# A nanobody against the ribonuclease P protein component

The target is the protein component of ribonuclease P, the enzyme that matures the 5′ end of tRNA, from an unclassified Candidatus Hydrogenedentes bacterium.

Target sequence: MTGAASQRYFFPRTARITNKPLFQRVFSQGEKLWGRVFVCYVLVDAACERRLGLVVSRKVGGAVARNRVKRHIREFFRRNQHCMTPGLQLVVVARAPSATLSGTDCADELERLLGKHLRRDA

Starting nanobody: QVQLQESGGGLVQAGGSLRLSCAASGSTFSIDIMGWYRQAPGKQRELLASIGSDGSTNYADSVKDRFTISRDNAKNTVYLQINSLKPEDTAVYYCNSFILLGMDGFDDYWGQGTQVTVSS

Co-folded model of the target and the binder:
């Protein structure tokens, strides 16, 4: 039984960017953060819950590779959203090298990219 | 739809400098980010620096003090100034462009590379 453990890391459908207009808004108005394995577009809308959108194309690989990369990004978001700027609309675009990263390496890369958009310990 | 041609590489003494150029042609108005990578024999390709269409720049920590990326939008050209060169900087240097296709993905375009060789 794993239900109790999963509640600390809840990731409901309302935390997902699922439609083209919202993606387009983040792409056009958002800050771009460029990395070796990911490109992130971030837009802050204080009136909204934090949301995650994914762009994981065939450049990453086959269905298994793409699903693995999507899972790593979702795990990162779910585990770290409490440290993210309130109202953050985050789109993560996975580049081809992301296919070979472990979950830990993926999280490290995303944390580095997001920088100021994650709350710092101080 | 984008072609990238690097130039400016060559043989240089340790402590010297080079300016690498990357000329973009084709559908260049859609390029969102351009960047420079290098790859030494037997090593993975390493990201060095990037510049966005908004002029923002990012650098790898390993080169932050010695390398400078810039762009000339009129010429569709991105430059990498590489200073205080060391033998360990010897590599093929690649230009890359990133074009966002929205929800459907992205395109990456790569140049053929330019060799930089640093002699001691």
């Amino acid at each position: 039984m794993t239900g109790a453990a999963s509640q600390r890391y809840f990731f409901p459908r309302t935390a997902r960017i699922t439609n083209k207009p919202l993606f387009q808004r983040v792409f056009s108005q958002g800050e771009k953060l460029w990395g070796r394995v990911f490109v992130c577009y971030v837009l802050v809308d204080a009136a909204c819950e934090r949301r995650l959108g994914l762009v994981v194309s065939r450049k990453v690989g086959g269905a298994v590779a793409r699903n693995r990369v999507k899972r790593h990004i979702r795990e990162f978001f779910r585990r770290n959203q409490h440290c993210m700027t309130p109202g953050l609309q985050l789109v993560v675009v996975a580049r081809a090298p992301s296919a070979t990263l472990s979950g830990t390496d993926c999280a490290d890369e995303l944390e580095r990219l997001l920088g100021k958009h994650l709350r710092r310990d101080a | 739809q984008v072609q990238l041609q690097e130039s400016g590489g060559g043989l240089v003494q340790a402590g010297g400098s080079l300016r690498l150029s990357c000329a973009a042609s084709g559908s260049t108005f859609s390029i969102d980010i351009m960047g420079w990578y290098r790859q030494a024999p037997g090593k993975q390709r390493e990201l060095l620096a990037s510049i966005g269409s908004d002029g923002s720049t990012n650098y790898a920590d390993s080169v932050k003090d010695r390398f400078t990326i810039s762009r000339d939008n009129a010429k569709n050209t991105v430059y990498l100034q590489i200073n205080s060169l060391k033998p360990e900087d010897t590599a093929v240097y690649y230009c890359n462009s990133f074009i966002l296709l929205g929800m459907d993905g992205f395109d990456d375009y790569w140049g053929q590379g330019t060799q930089v060789t640093v002699s001691s």

The site spans a strand surface (target K32, W34, V39, Y41, V55, V93 and A94), helical residues (F23, F27, K59 and A96) and loops (R36, S57 and R95). It mixes greasy side chains with positive charge. All structures and binding outcomes here are computational estimates, and none has been measured.

Numbering is sequential along each chain and follows no antibody scheme. Residues belong to the nanobody unless marked as the target's. Each round is compared with the reference, the best design so far.

At the start, D32 in CDR1 forms a salt bridge with target K32, while I33, Y37, L47 and S50 gather around target W34. CDR3 lays F98, L100, M103 and F106 across the strands and helices, and its D107 and D108 pair with target K59 and R95, respectively.

## CDR3 near target R95

Round 1 makes D108->E in CDR3, and the variant is predicted to bind far more weakly. The aspartate forms a salt bridge with target R95. Glutamate keeps the charge and adds only a methylene, yet no reliable pose emerges to show what changes. The starting design remains the reference.

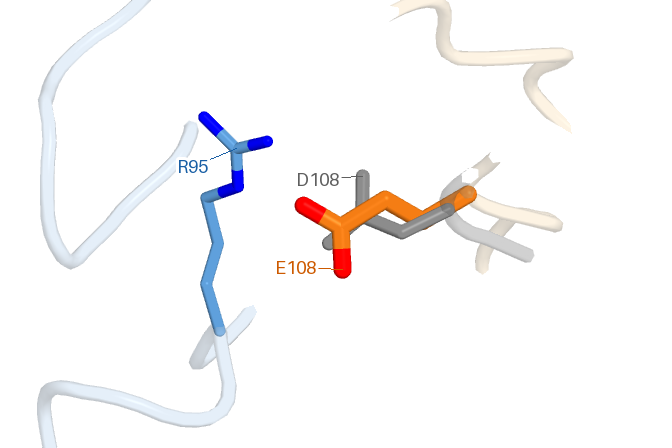
D108->E beside target R95, overlaid on the earlier pose, with the old side chain gray, the new one orange and target residues blue. These views use one predicted model apiece and draw its polar contacts as dashes; the text goes by what most predictions agree on, which may be fewer bonds.

Round 2 combines D104->R with D108->E, and the modelled interaction gets stronger. E108 now bridges to target R95, although N96 loses its hydrogen bond to that arginine. Position 104, also in CDR3, only grazes target V55 and S57 with either side chain. Comparison with round 1 shows that R104 makes the difference when E108 is present, but the contacts do not say why. Both substitutions enter the reference.

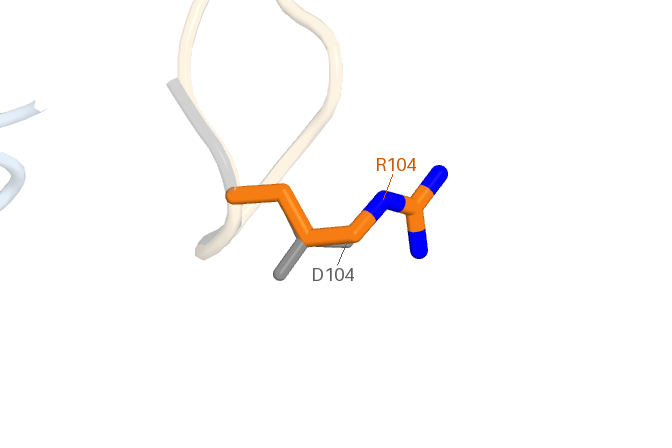
D104->R, with no target residue near enough to draw.

## CDR1 and CDR2 against the strands

Round 3 tries D32->L in CDR1 and D54->E in CDR2, which together are predicted to weaken binding sharply. D32 pairs with target K32 and hydrogen-bonds to target Y41, and leucine can do neither. D54 merely skims target G30 and K32. The lost polar contacts are a plausible cause, but the variant has no dependable pose and neither change is tested alone.

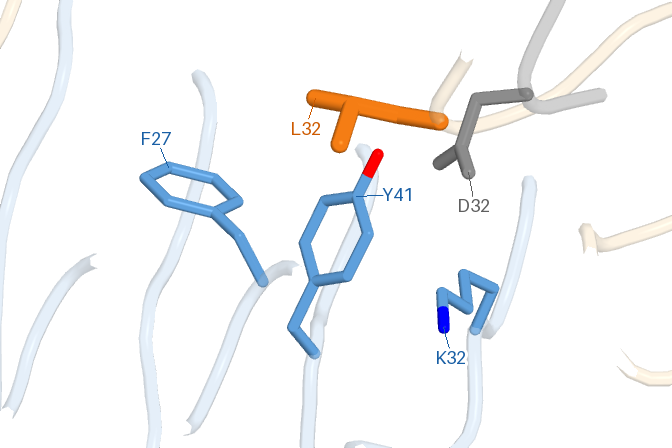
D32->L with target F27, K32 and Y41.

In round 4, G35->Y in CDR1 and G52->P in CDR2 make the modelled interaction weaker. Both glycines have little contact with the target, whereas Y35 hydrogen-bonds to target R95 and P52 rests on target W34. The pose shifts, however, and D32 gives up its bonds to target K32 and Y41. The added bulk may displace the nanobody at a cost the new contacts do not repay. The reference stands.

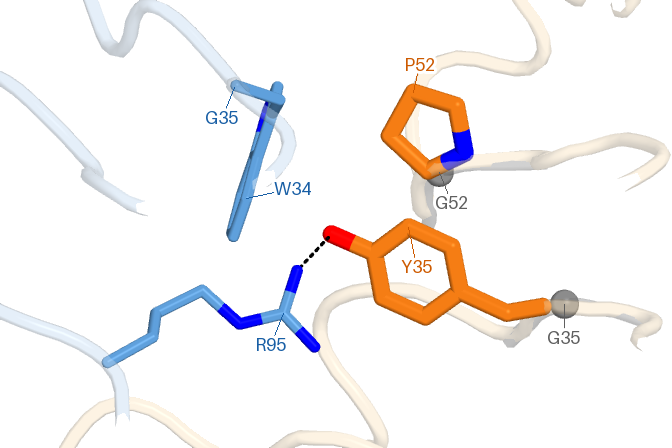
G35->Y and G52->P with target W34, G35 and R95, the old binder overlaid on the new pose.

## CDR3 beside the helical face

Round 5 pairs M103->I with the reversion E108->D, and this design is predicted to bind more weakly. Methionine reaches target K20 and F23, while the shorter, branched isoleucine keeps only F23. D108 still bridges to target R95 and the N96 hydrogen bond returns, but D32 stops packing against target Y41. The cost cannot be assigned to either substitution, and neither is kept.

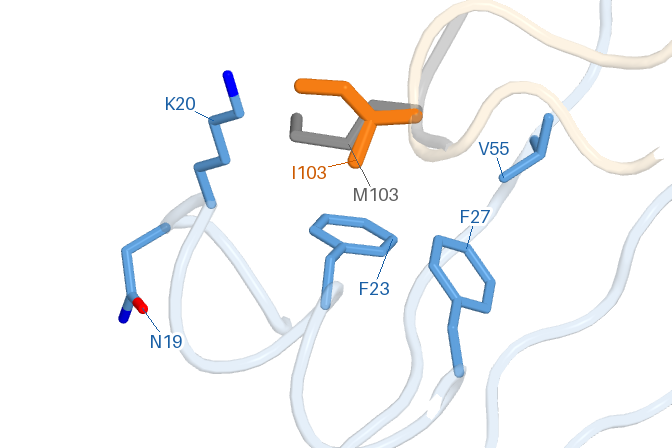
M103->I with target N19, K20, F23, F27 and V55.

G102->F, the CDR3 substitution of round 6, is predicted to weaken binding. The glycine lies just within reach of target F27 and V55. The new ring settles against F27, but D32 loses its packing on target Y41. An aromatic pairing looks attractive, and the contacts do not clearly explain why it fails to help.

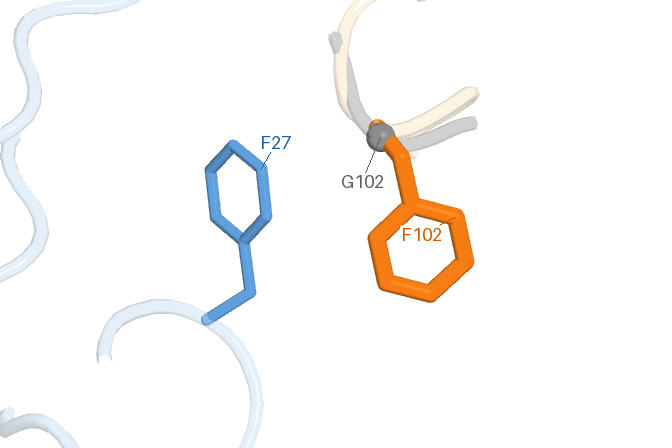
G102->F next to target F27.

Round 7 tries G102->D, and the modelled interaction again gets weaker. The aspartate brushes target F23 and V55, nonpolar neighbours that offer its charge no partner. M103 loses target K20, although L47 gains target W34 and N96 regains its bond to target R95. Glycine stays, and may simply suit the loop's shape better than either replacement.

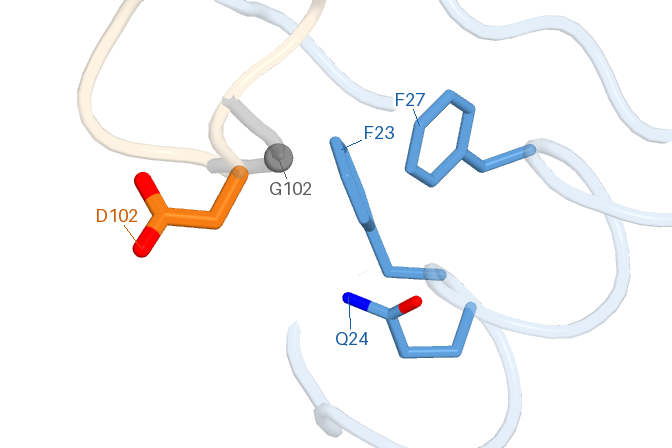
G102->D with target F23, Q24 and F27.

## Around target K59 and R95

Round 8 changes both flanks of CDR3 with N96->V and E108->Q, and the variant is predicted to bind much more weakly. In the reference, N96 lies against target W34 and E108 pairs with target R95. Valine removes a polar amide, and glutamine removes the charge needed for the salt bridge. Either could matter, since no trustworthy pose is found and the two are not separated.

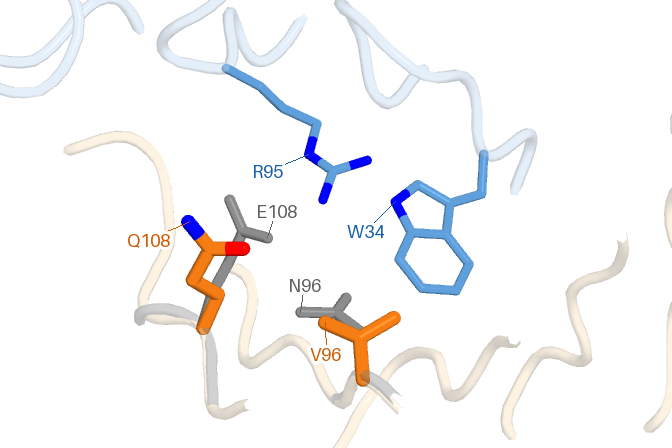
N96->V and E108->Q with target W34 and R95, overlaid on the earlier pose.

With D54->Y and F106->Q in round 9, the modelled interaction gets far weaker. D54 is peripheral, whereas the F106 ring in CDR3 lies against target K59, V93 and R95. Glutamine probably covers that valine and the long basic side chains less well. Without a reliable pose, though, the bulky Y54 cannot be ruled out, and the round 2 design remains the reference.

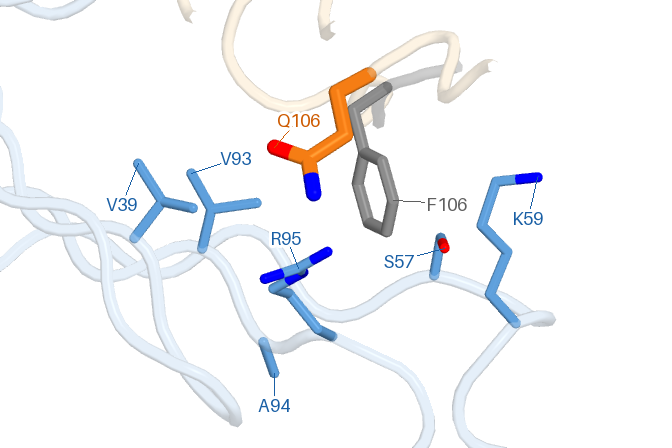
F106->Q with target V39, S57, K59, V93, A94 and R95, overlaid on the earlier pose.

Round 10 brings I33->L in CDR1 and F106->Y, and the design is predicted to bind more tightly. Position 33 keeps target W34 and trades target K32 for V39. Y106 leaves target V93 but stays against K59 and R95, and adds a hydrogen bond to the target's A96 backbone, presumably through its hydroxyl. S53 gains a bond to target K32, while D32 loses its packing there and its hold on target Y41. Either substitution could supply the gain, and both are carried forward.

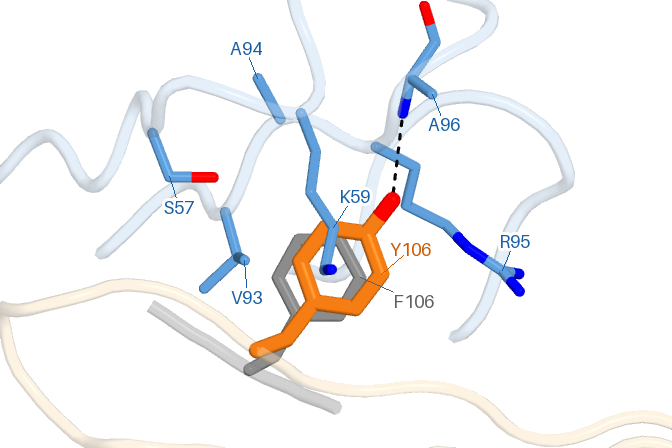
F106->Y with target S57, K59, V93, A94, R95 and A96.

## From target F27 across the strand surface

Round 11 makes L100->P in CDR3, leaving predicted binding essentially unchanged. Leucine touches target F27 and Y41, while proline keeps only F27. D32 recovers contacts with target K32 and Y41, and F98 gains target V93, but D107 loses its salt bridge to target K59. These changes may roughly cancel, and leucine is retained.

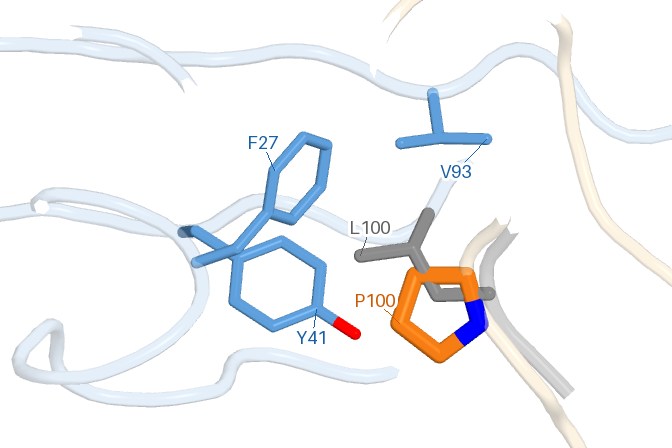
L100->P with target F27, Y41 and V93.

G102->K in round 12 leaves the modelled interaction about the same. Lysine rests on target F27, which glycine only approaches. L33 picks up target K32, and N96 and F98 pick up target W34. A flexible chain may be easier to accommodate here than phenylalanine or aspartate, though those were tried on an earlier reference. Glycine stays.

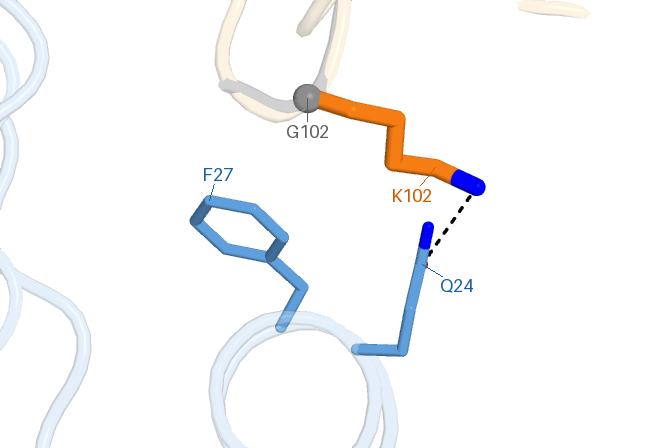
G102->K with target Q24 and F27.

Round 13 introduces F98->D in CDR3, which is predicted to weaken binding greatly. The ring lies against target V39 and R95, and aspartate exchanges that packing for a salt bridge to R95. The pose shifts and some new contacts form, but Y37, S50 and S53 lose their respective holds on target R95, W34 and K32. Nonpolar coverage here seems worth more than a charge pair.

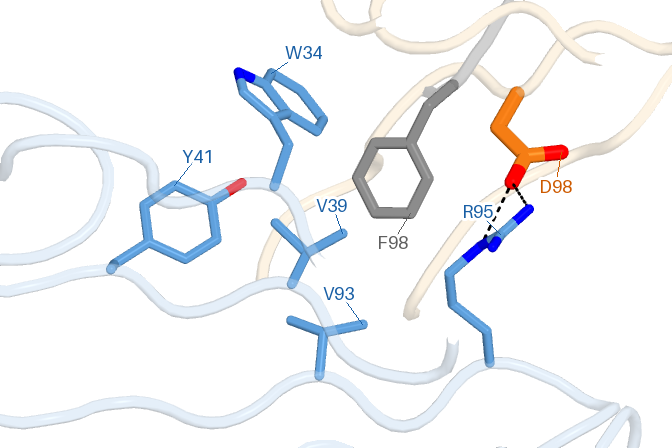
F98->D with target W34, V39, Y41, V93 and R95.

Round 14 tests G35->Q, and the variant is predicted to bind far more weakly. The glycine only skims target W34, and the glutamine variant yields no dependable pose. Together with round 4, this suggests there is little room for a large side chain at position 35. The round 10 design is still the reference.

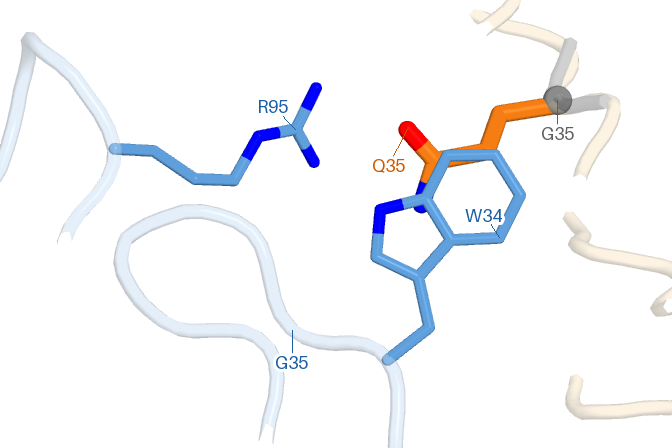
G35->Q with target W34, G35 and R95, overlaid on the earlier pose.

In round 15, F98->M is predicted to strengthen binding. Methionine keeps the contacts with target V39 and R95 and also reaches target W34. D32 gains target W34, L47 gains target R36, and L100 moves from target F27 to K32, while S50 and S53 lose contacts. A flexible, nonpolar chain probably fits this patch better than a rigid ring. M98 joins the reference.

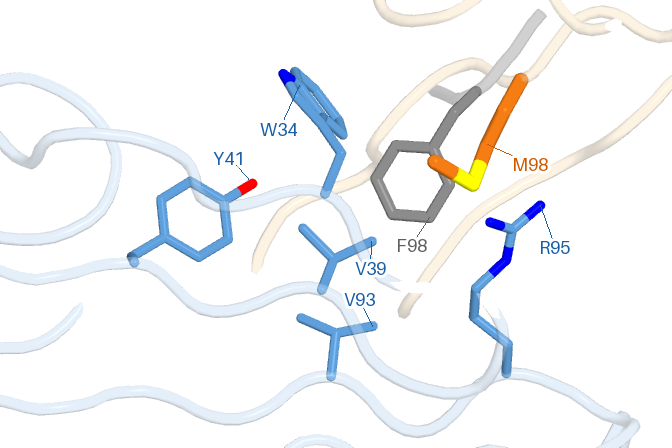
F98->M with target W34, V39, Y41, V93 and R95.

## The rim of the site

Round 16 makes G52->S in CDR2, with no appreciable change in predicted binding. Serine turns a glancing contact with target W34 into packing, and the other contacts hold. A small side chain appears tolerable here but brings no advantage, so the reference is unchanged.

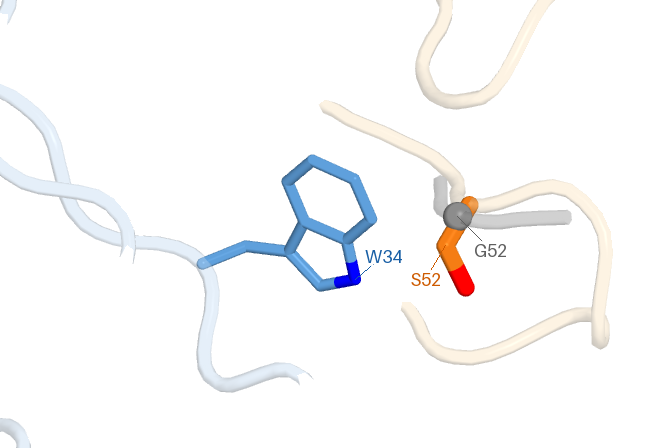
G52->S beside target W34.

After M103->D in round 17, the modelled interaction is about as strong as before. Methionine touches target F23 and F27, and aspartate keeps only F27. N58 gains a hydrogen bond to the target's W34 backbone, and E108 recovers a salt bridge to target R95 that the reference lacks. These may offset the loss, or position 103 may contribute little. Methionine stays.

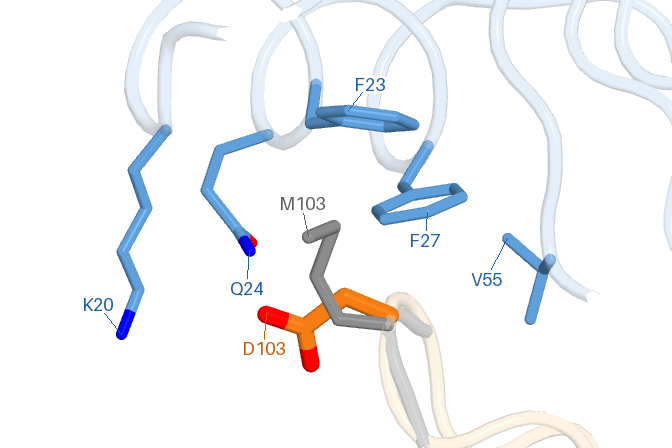
M103->D with target K20, F23, Q24, F27 and V55.

Round 18 combines L33->V with R104->N, and the design is predicted to bind much more weakly. The nanobody adopts a different pose, with V33 against target F27 and S28 instead of W34. N104 makes no consistent contact, where arginine grazed target V55 and S57. Valine may be too short to hold the tryptophan, but losing R104 could matter as much. Neither substitution is kept.

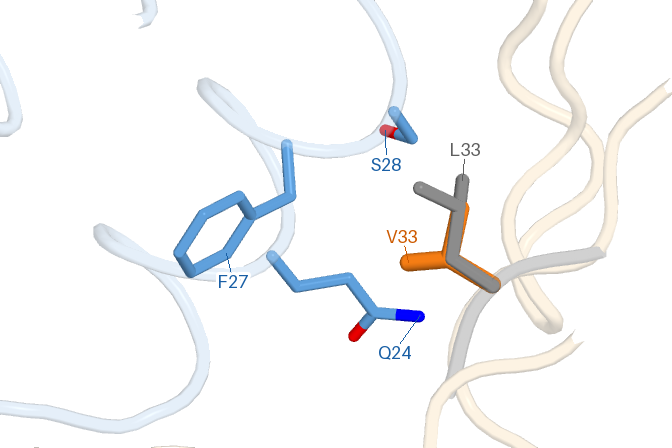
L33->V with target Q24, F27 and S28, the old binder overlaid on the new pose.

## What the target wants

The best design overall comes from round 15 and carries I33->L, F98->M, D104->R, F106->Y and D108->E. It has a confidently modelled interface and is predicted to bind far more tightly than the starting nanobody.

Final nanobody: QVQLQESGGGLVQAGGSLRLSCAASGSTFSIDLMGWYRQAPGKQRELLASIGSDGSTNYADSVKDRFTISRDNAKNTVYLQINSLKPEDTAVYYCNSMILLGMRGYDEYWGQGTQVTVSS

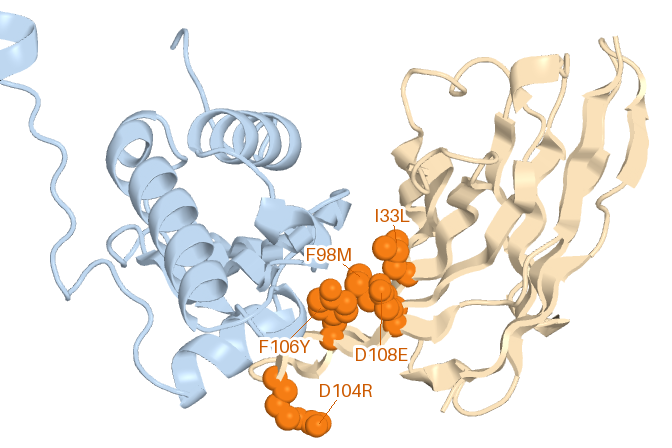
The whole final complex, with the target pale blue, the binder pale orange and side chains that differ from the start as orange spheres.

The predictions favor nonpolar coverage of target W34 and V39. M98 and L100 touch both, L33 and D32 also lie against the tryptophan, and S56 hydrogen-bonds to it. Position 98 has the clearest preference, with methionine ahead of phenylalanine and aspartate far behind.

At target K59 and R95, the predictions favor an aromatic residue at 106, with tyrosine also bonding to the target's A96 backbone and D107 pairing with K59. They also favor keeping R104 with E108, although the final contacts explain neither. The helical face around target F23 and F27 looks less demanding, accepting proline at 100, lysine at 102 or aspartate at 103 without gain.

The changes to avoid, by these predictions, are bulk at position 35, an acid at 98, and phenylalanine or aspartate at 102. Removing the acid at 32 or 108, or the ring at 106, also looks risky, though each was tried only alongside another substitution. Even on this basic surface, a new salt bridge is not expected to make up for lost nonpolar packing at the centre.